Scientist: A tryptophan on one of the target's strands marks this site, next to helices bearing leucines and arginines. The target is a YkuD domain-containing protein, and the binder is a 64-residue minibinder.

The target sequence is: MGEIAGELMTLFADGFLRRLHVARTRRRLAAGRPVRVPCSARSDRPGWQRAYVNGRLHITPGAAVVGFGSRVVGHNELAAGGSFHEPEPDTWYSQDWAATTYRPPGGGLPVHLQVDSRYLPLVQAALTDPGPFGKADPTGFGIRPGCVRLVSRE

The starting binder is: LRFIIRRLKRFLRRLRREAPQYSSFVDQLFAILDDPELDPLDRIETFQWNFSKFLANPEAYADN

The predicted pose of the binder on its target:
Amino acid sequence: MGEIAGELMTLFADGFLRRLHVARTRRRLAAGRPVRVPCSARSDRPGWQRAYVNGRLHITPGAAVVGFGSRVVGHNELAAGGSFHEPEPDTWYSQDWAATTYRPPGGGLPVHLQVDSRYLPLVQAALTDPGPFGKADPTGFGIRPGCVRLVSRE
Amino acid sequence: LRFIIRRLKRFLRRLRREAPQYSSFVDQLFAILDDPELDPLDRIETFQWNFSKFLANPEAYADN
């Protein structure tokens, strides 16, 4: 298994594909178009899976809702305007992805997310600041400054 | 990008042959690479995310 996986690691290792993905996301956001961000999610909320499911977040600039789509659960919605909290204990971490817990507005059970580390600021902005993505963006994705923390605390 | 997708499919055929316990997961990855709702760059990005999760915990993706 390790030998088989090594073949793909050289394809992904030089960062070319990552740069293409980022450039594409930036262009779509600048045009006000929806973007899809790789994401694994789980929740005890009705309609969600309790175990992590690999899918995509669907983010539209200015929208009050972020979608989560997967082959397992189909499509779920997350209302923006909530808050981010410490990730679950024993969550896998790497330099390539980050984990966080999102609590939607209006109460209810949280959603636990794992996203590519490069997209975490975009995800946080989309879920906590539902207004149009700002022009002054320190993250480079059209995200307004002042979004919730990028790293775990407490 | 079509060349990259062909290379990913060649890899998946090898993975199925050499580690058949992951055949359901391999089928999911083929479906991503052929998903008509995704353009080629989205397919590759989605493949990479799923494969990175597999590498971190392969036991979760073994067939029963």
């Amino acid at each position: 298994m390790g030998e088989i996986a090594g073949e793909l690691m050289t394809l992904f290792a030089d960062g070319f594909l990552r740069r293409l993905h980022v450039a594409r996301t930036r262009r779509r956001l600048a045009a006000g178009r929806p973007v899809r961000v790789p994401c694994s999610a789980r929740s005890d909320r009705p309609g969600w899976q309790r175990a992590y499911v690999n899918g995509r977040l669907h983010i539209t600039p200015g929208a009050a809702v972020v979608g989560f789509g997967s082959r397992v659960v189909g499509h779920n919605e997350l209302a923006a305007g909530g808050s981010f909290h410490e990730p679950e204990p024993d969550t896998w971490y790497s330099q390539d992805w980050a984990a966080t817990t999102y609590r939607p507005p209006g109460g209810g059970l949280p959603v636990h997310l794992q996203v590519d580390s490069r997209y975490l600021p975009l995800v946080q902005a989309a879920l906590t600041d539902p207004g149009p993505f700002g022009k002054a963006d320190p993250t480079g994705f059209g995200i307004r400054p002042g979004c919730v923390r990028l790293v775990s605390r407490e | 990008l079509r060349f990259i997708i062909r290379r990913l499919k060649r890899f998946l055929r090898r993975l199925r042959r050499e580690a058949p316990q992951y055949s359901s997961f391999v089928d999911q990855l083929f479906a991503i690479l052929d998903d008509p709702e995704l353009d080629p760059l989205d397919r590759i990005e989605t493949f990479q995310w799923n494969f990175s999760k597999f590498l971190a915990n392969p036991e979760a993706y073994a067939d029963n």

Colleague: Helices 1 and 3 of the binder supply most of the starting interface. Every structure and outcome here is computed from a model of the complex, and none is measured.

Scientist: The first trial changes the binder's K to M at position 53. Does predicted binding go up, go down or stay flat?

Colleague: Flat. On helix 3, K53 rests against target N54 and W97 and hydrogen-bonds to target Q114. Methionine keeps the packing but loses the bond, which suggests that a long, flexible chain can serve here without a charge. The starting design remains the parent, the best design so far.

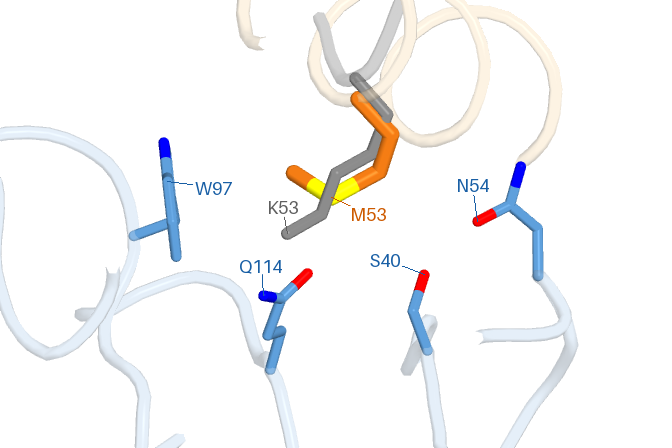
K to M at position 53, with the old side chain in gray, the new one in orange, and target S40, N54, W97 and Q114 in blue. Here and below, any dashes link polar atoms that lie close in one sampled model; the discussion ignores those that don't recur across predictions.

Scientist: Do E to R at position 18 and W to F at position 49 together make a better binder?

Colleague: No, a worse one by prediction. On helix 1, E18 only grazes target I4, whereas R18 packs against it and forms a salt bridge with target E3. On helix 3, W49 nestles among target P38, C39, W97, Q114, V115 and D116. Phenylalanine keeps those neighbors but loses the hydrogen bond to target S40. This trial alone cannot separate the changes, and neither is kept.

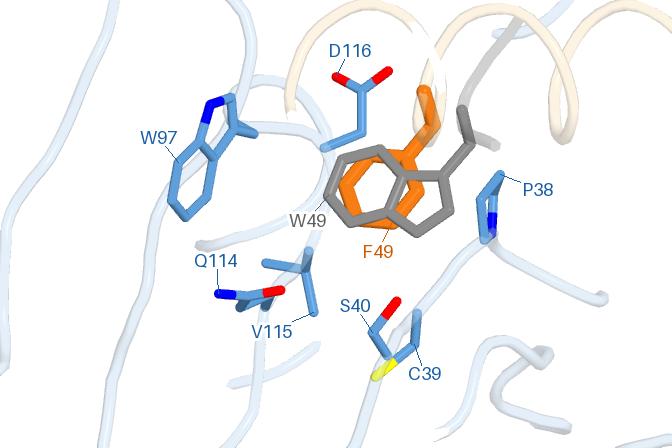
W to F at position 49, among target P38, S40, W97 and Q114.

Scientist: Does D to Y at position 42, with E to H at position 45, help or hurt?

Colleague: It hurts predicted binding badly. In the parent's helix 3, D42 forms salt bridges with target R24 and R28, while E45 lies against target H21 and P38 and hydrogen-bonds to target Y119. The variant cannot be placed reliably, so its contacts are unknown. Trading acids for rings beside these arginines may spoil both charge pairing and fit.

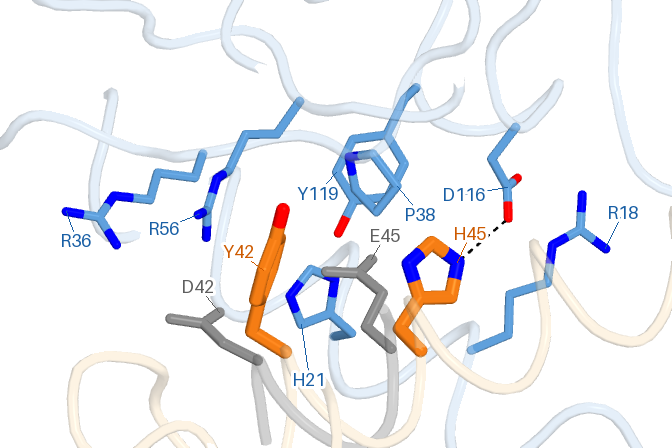
D to Y at position 42 and E to H at position 45, with target H21, R36, P38 and Y119.

Scientist: I'm worried that W to F at position 49, alone, might wreck binding. Should I be?

Colleague: Yes, binding is predicted to worsen, though not drastically. Phenylalanine again occupies the pocket, but it has no ring NH to donate to target S40. Binder Y61 also loses its hydrogen bond to target N54, while binder K53 gains bonds to target S40 and N54. The pocket probably favors tryptophan for both its size and its donor, and W49 stays.

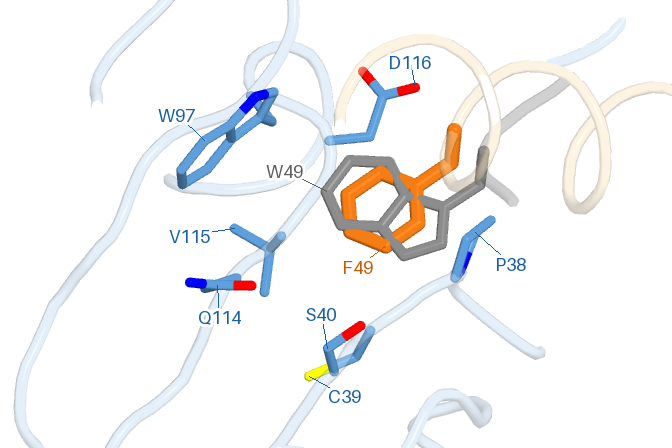
W to F at position 49, with target C39, S40, W97, V115 and D116.

Scientist: I'm deciding whether to order the variant with only D to Y at position 42. Does it bind better or worse than the parent?

Colleague: Far worse; predicted binding drops steeply. Aspartate pairs with target R24 and R28, whereas tyrosine leaves no dependable bound arrangement. This change suffices for a large loss, so the earlier pair says little about histidine at 45. A small acid appears to suit position 42.

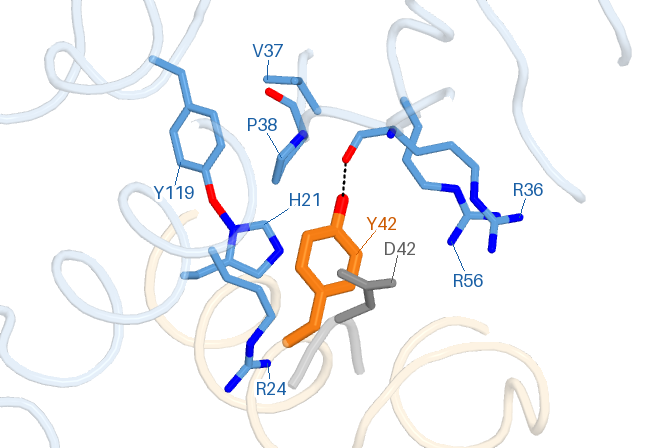
D to Y at position 42, with target H21, R24, R36 and R56.

Scientist: Up, down or flat for L to R at position 41 with Q to V at position 48?

Colleague: Sharply down in the prediction. On the parent's helix 3, L41 lies against target L20, H21 and R24, and Q48 against target F12. The variant's placement is too uncertain to read. A new arginine could repel target R24, and valine is a poor helix former, but either change could be responsible.

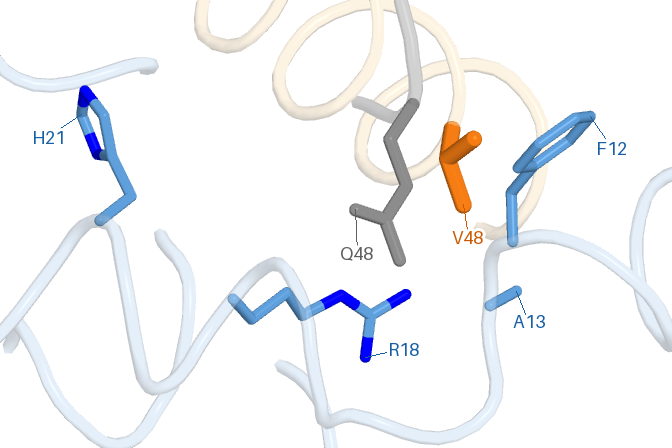
Q to V at position 48, with target F12, A13, R18 and H21.

Scientist: Do I to V at position 44 and F to V at position 54 improve the binder?

Colleague: No, the modelled binder is worse. Both changes shrink helix 3 side chains. Position 44 brushes target F12, L17 and H21 before and after, while V54 hardly reaches target M1, which F54 packs against. Lost nonpolar contact is a plausible cause, though neither change is isolated.

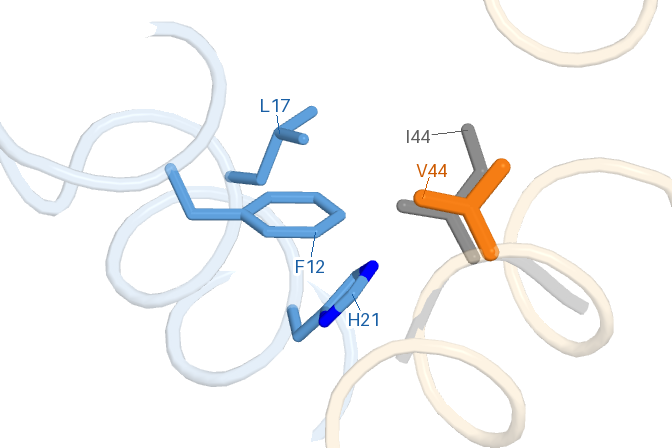
I to V at position 44, near target F12, L17 and H21.

Scientist: Does L to I at position 41 help or hurt?

Colleague: Neither, as predicted. Isoleucine keeps leucine's contact with target R24 but gives up target L20 and H21, so those contacts seem dispensable at this position. The starting design is still the parent.

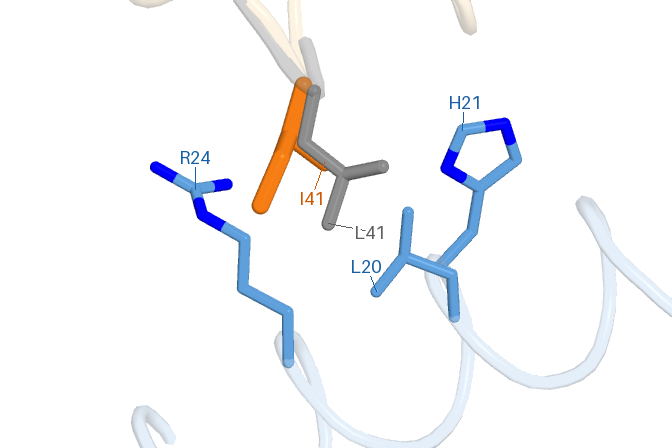
L to I at position 41, beside target L20, H21 and R24.

Scientist: Should I worry about Q to E at position 28 together with L to Y at position 41?

Colleague: No, the pair is predicted to enhance binding. On helix 2, Q28 has no steady partner, and E28 just skims target V72. Y41 rests on target R24, without leucine's contacts to target L20 and H21. An aromatic ring can lie favorably against arginine, and an extra acid may suit this arginine-rich site, yet binder D39 and D42 lose their salt bridges to target R28. The cause is unclear, but both changes enter the new parent.

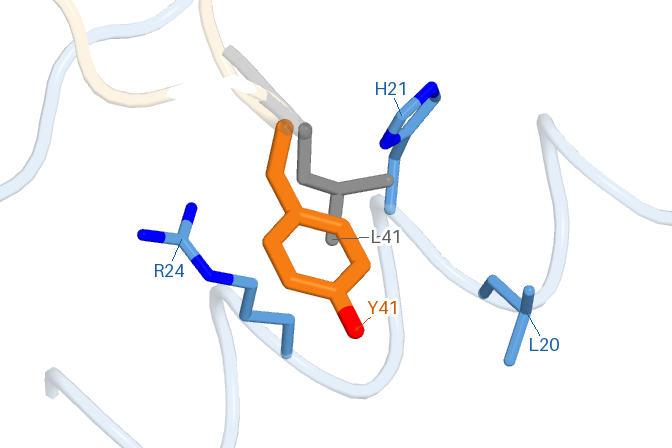
L to Y at position 41, beside target L20, H21 and R24.

Scientist: Suppose I order the reversal, Y to L at position 41. Is it better or worse than this parent?

Colleague: Neither; predicted binding is about the same. Leucine keeps target R24 and recovers target L20 and H21. Since binder E28 is still present, the preceding gain more likely comes from that glutamate, although its slight contact doesn't explain why. The parent keeps Y41.

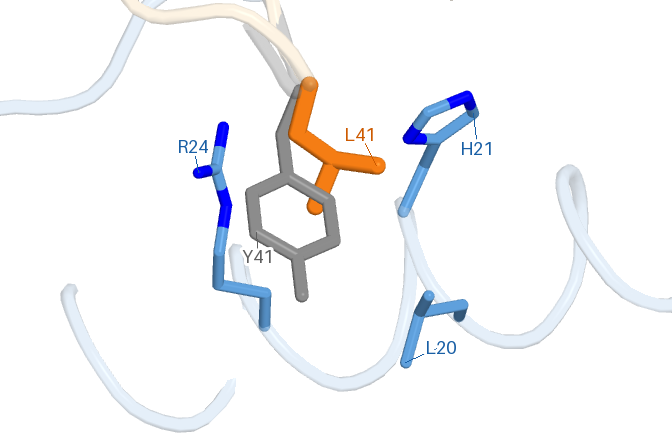
Y to L at position 41, with target L20, H21 and R24.

Scientist: Does K to R at position 53 send binding up, send it down or leave it flat?

Colleague: Up, in the prediction. Arginine preserves lysine's packing against target N54 and W97 and its hydrogen bond to target Q114, and adds a bond to target S40. Its broad guanidinium group probably bridges partners that lysine's tip spans less easily. Binder D35 loses its salt bridge to target R71, but R53 is carried forward.

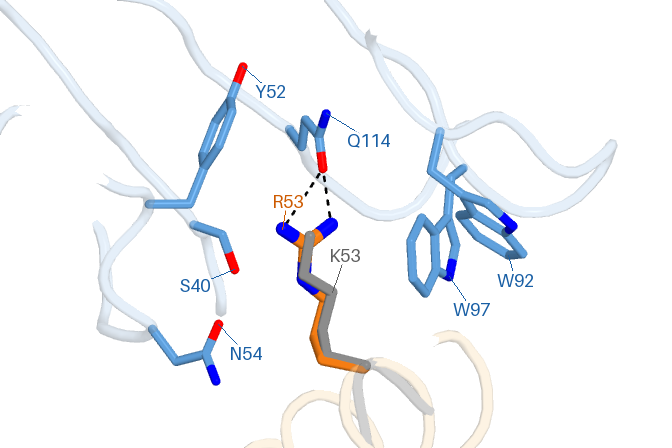
K to R at position 53, with target S40, N54, W97 and Q114.

Scientist: Does Q to L at position 48 make a better binder?

Colleague: No, it is predicted to make a worse one. Both side chains lean on target F12. Helix 1 gains contacts with target F12 and L17, but binder I44 parts from target H21, and binder E45 from target Y119. The greasier residue may shift how the helices sit, and Q48 stays.

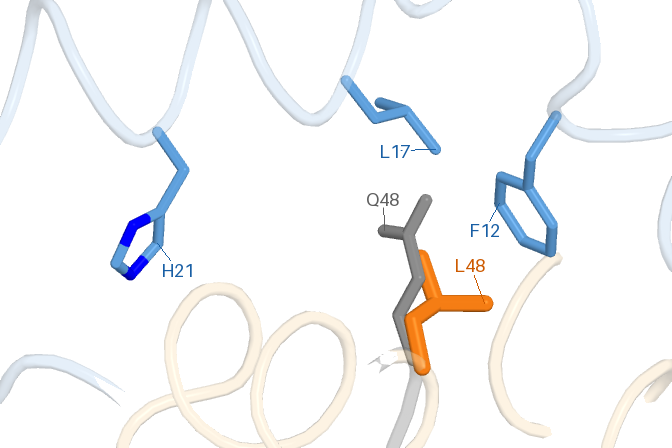
Q to L at position 48, near target F12, L17 and H21.

Scientist: And R to L at position 53: help or hurt?

Colleague: It hurts greatly in the model. Arginine bonds to target S40 and Q114 while lying along target N54 and W97; with leucine, no trustworthy complex emerges. Lost charge alone is an unlikely explanation, because methionine matches lysine in the starting design. Leucine's shorter, branched shape may be the difficulty.

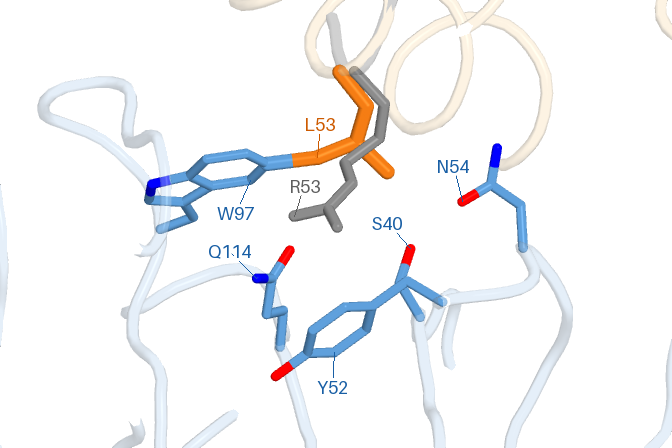
R to L at position 53, with target S40, N54, W97 and Q114.

Scientist: Is there reason to fear for binding with D to W at position 39?

Colleague: Yes, it is predicted to worsen a great deal. D39, in the loop before helix 3, forms a salt bridge with target R24, which tryptophan only brushes. Binder L38 also loses contact with target R36. A bulky neutral ring seems a poor substitute for that charge pair.

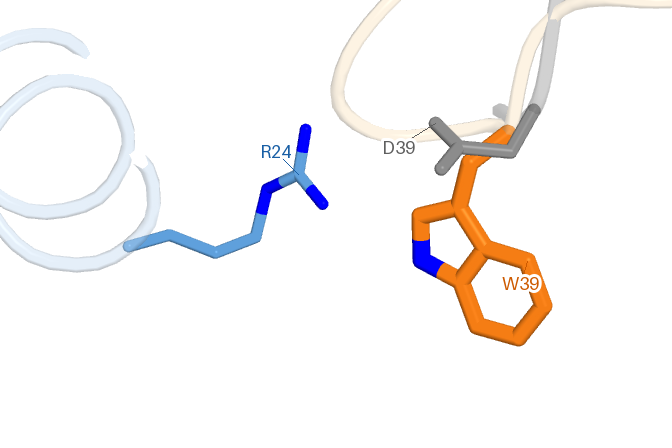
D to W at position 39, beside target R24.

Scientist: If I order E to A at position 45, should I expect better or worse binding than the parent's?

Colleague: Better; predicted binding improves. Glutamate touches target H21, P38 and Y119 and hydrogen-bonds to the last, while alanine keeps only H21. Nearby, binder D42 gains a hydrogen bond to target H21 and packing against target R36. Fitting a larger polar group here, and stripping away its water, may cost more than its contacts repay. A45 joins the parent.

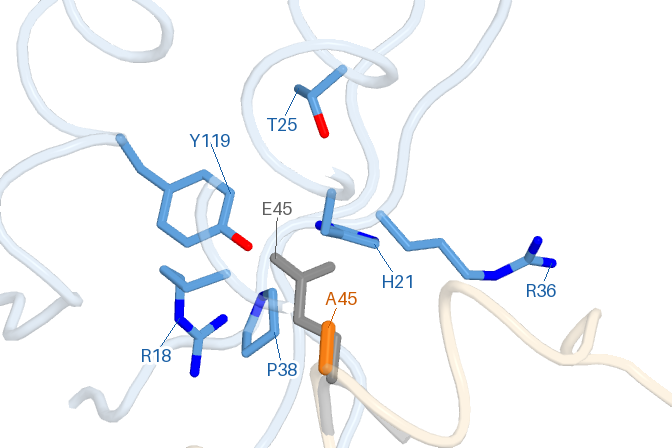
E to A at position 45, with target H21, R36, P38 and Y119.

Scientist: Take D to Y at position 39 with S to I at position 52. Up, down or flat?

Colleague: Far down, by prediction. Y39 meets target R28 and hydrogen-bonds to target R33, but the salt bridges from binder positions 39 and 42 to target R24 disappear. On helix 3, I52 packs against target W97, which serine scarcely reaches. The earlier tryptophan result makes losing D39 the likelier cause, though isoleucine's own effect is unknown.

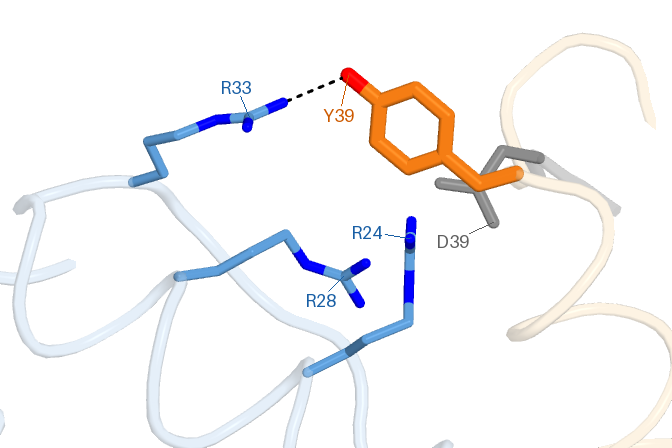
D to Y at position 39, with target R24, R28 and R33.

Scientist: Is the binder any better with L to F at position 38?

Colleague: No, its predicted binding is much the same. This loop leucine lies against target R36 and R56, and phenylalanine keeps both while reaching target H58. There seems to be room for a ring but little reward, so L38 stays.

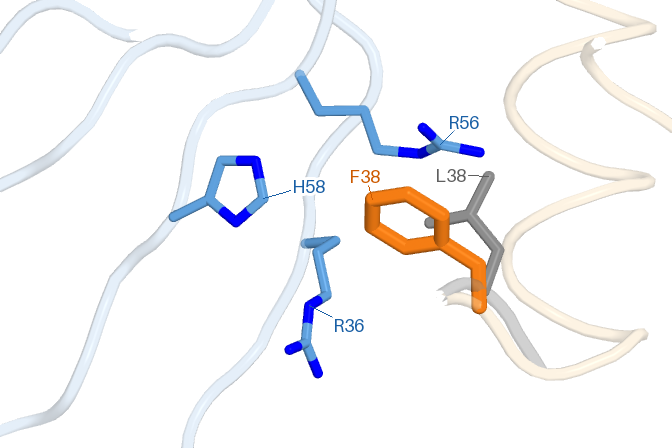
L to F at position 38, beside target R36, R56 and H58.

Scientist: Does A to N at position 45 help or hurt?

Colleague: It hurts, with a large predicted loss. Alanine touches only target H21, whereas asparagine packs against target H21, P38 and Y119 and hydrogen-bonds to H21 and Y119. Meanwhile, binder Y41 loses its packing with target L20, and binder R53 with target N54. As with glutamate, a larger polar group may crowd this spot, though the contacts don't explain the size of the drop.

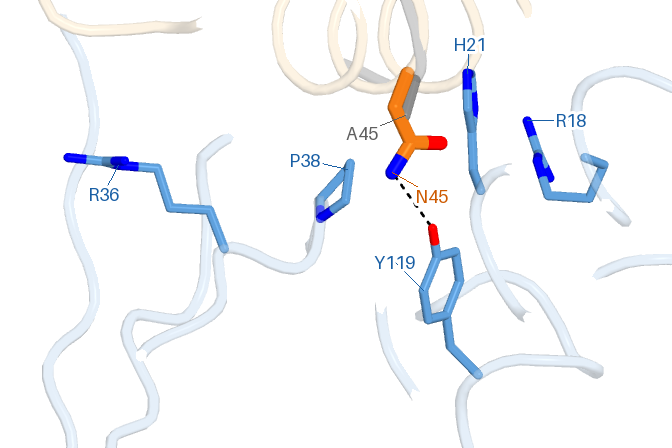
A to N at position 45, with target H21, P38 and Y119.

Scientist: Which design comes out best overall?

Colleague: The one carrying Q to E at position 28, L to Y at position 41, E to A at position 45 and K to R at position 53. It is predicted to bind far better than the start, and its interface is modelled with confidence.

Its sequence is: LRFIIRRLKRFLRRLRREAPQYSSFVDELFAILDDPELDPYDRIATFQWNFSRFLANPEAYADN

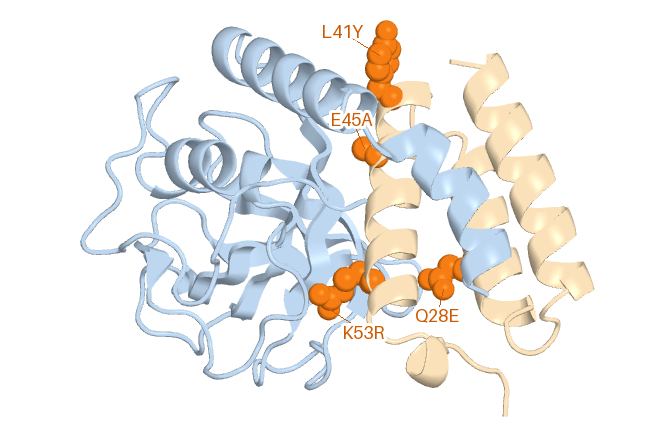
The whole final complex, with the target in pale blue, the binder in pale orange, and side chains that differ from the start as orange spheres.

Scientist: So what does this target want from a binder?

Colleague: The predictions favor an interface built around helix 3 and the loop before it. They favor tryptophan at binder position 49, filling the pocket beside target W97 and bonding to target S40, and a long side chain at 53, preferably arginine, which reaches target S40 and Q114. Aspartates at binder positions 39 and 42 pair with target R24, and small alanine does best of the residues tried at 45. Binder L8, F11, F47 and F51 cover the nonpolar patch around target L8, though no trial tests them.

Position 41 accepts leucine, isoleucine or tyrosine, position 38 accepts leucine or phenylalanine, and glutamate at 28 probably helps. The predictions argue against aromatic rings replacing the acids at 39 or 42, phenylalanine at 49, leucine at 48 or 53, and asparagine at 45, where added hydrogen bonds come with much weaker predicted binding.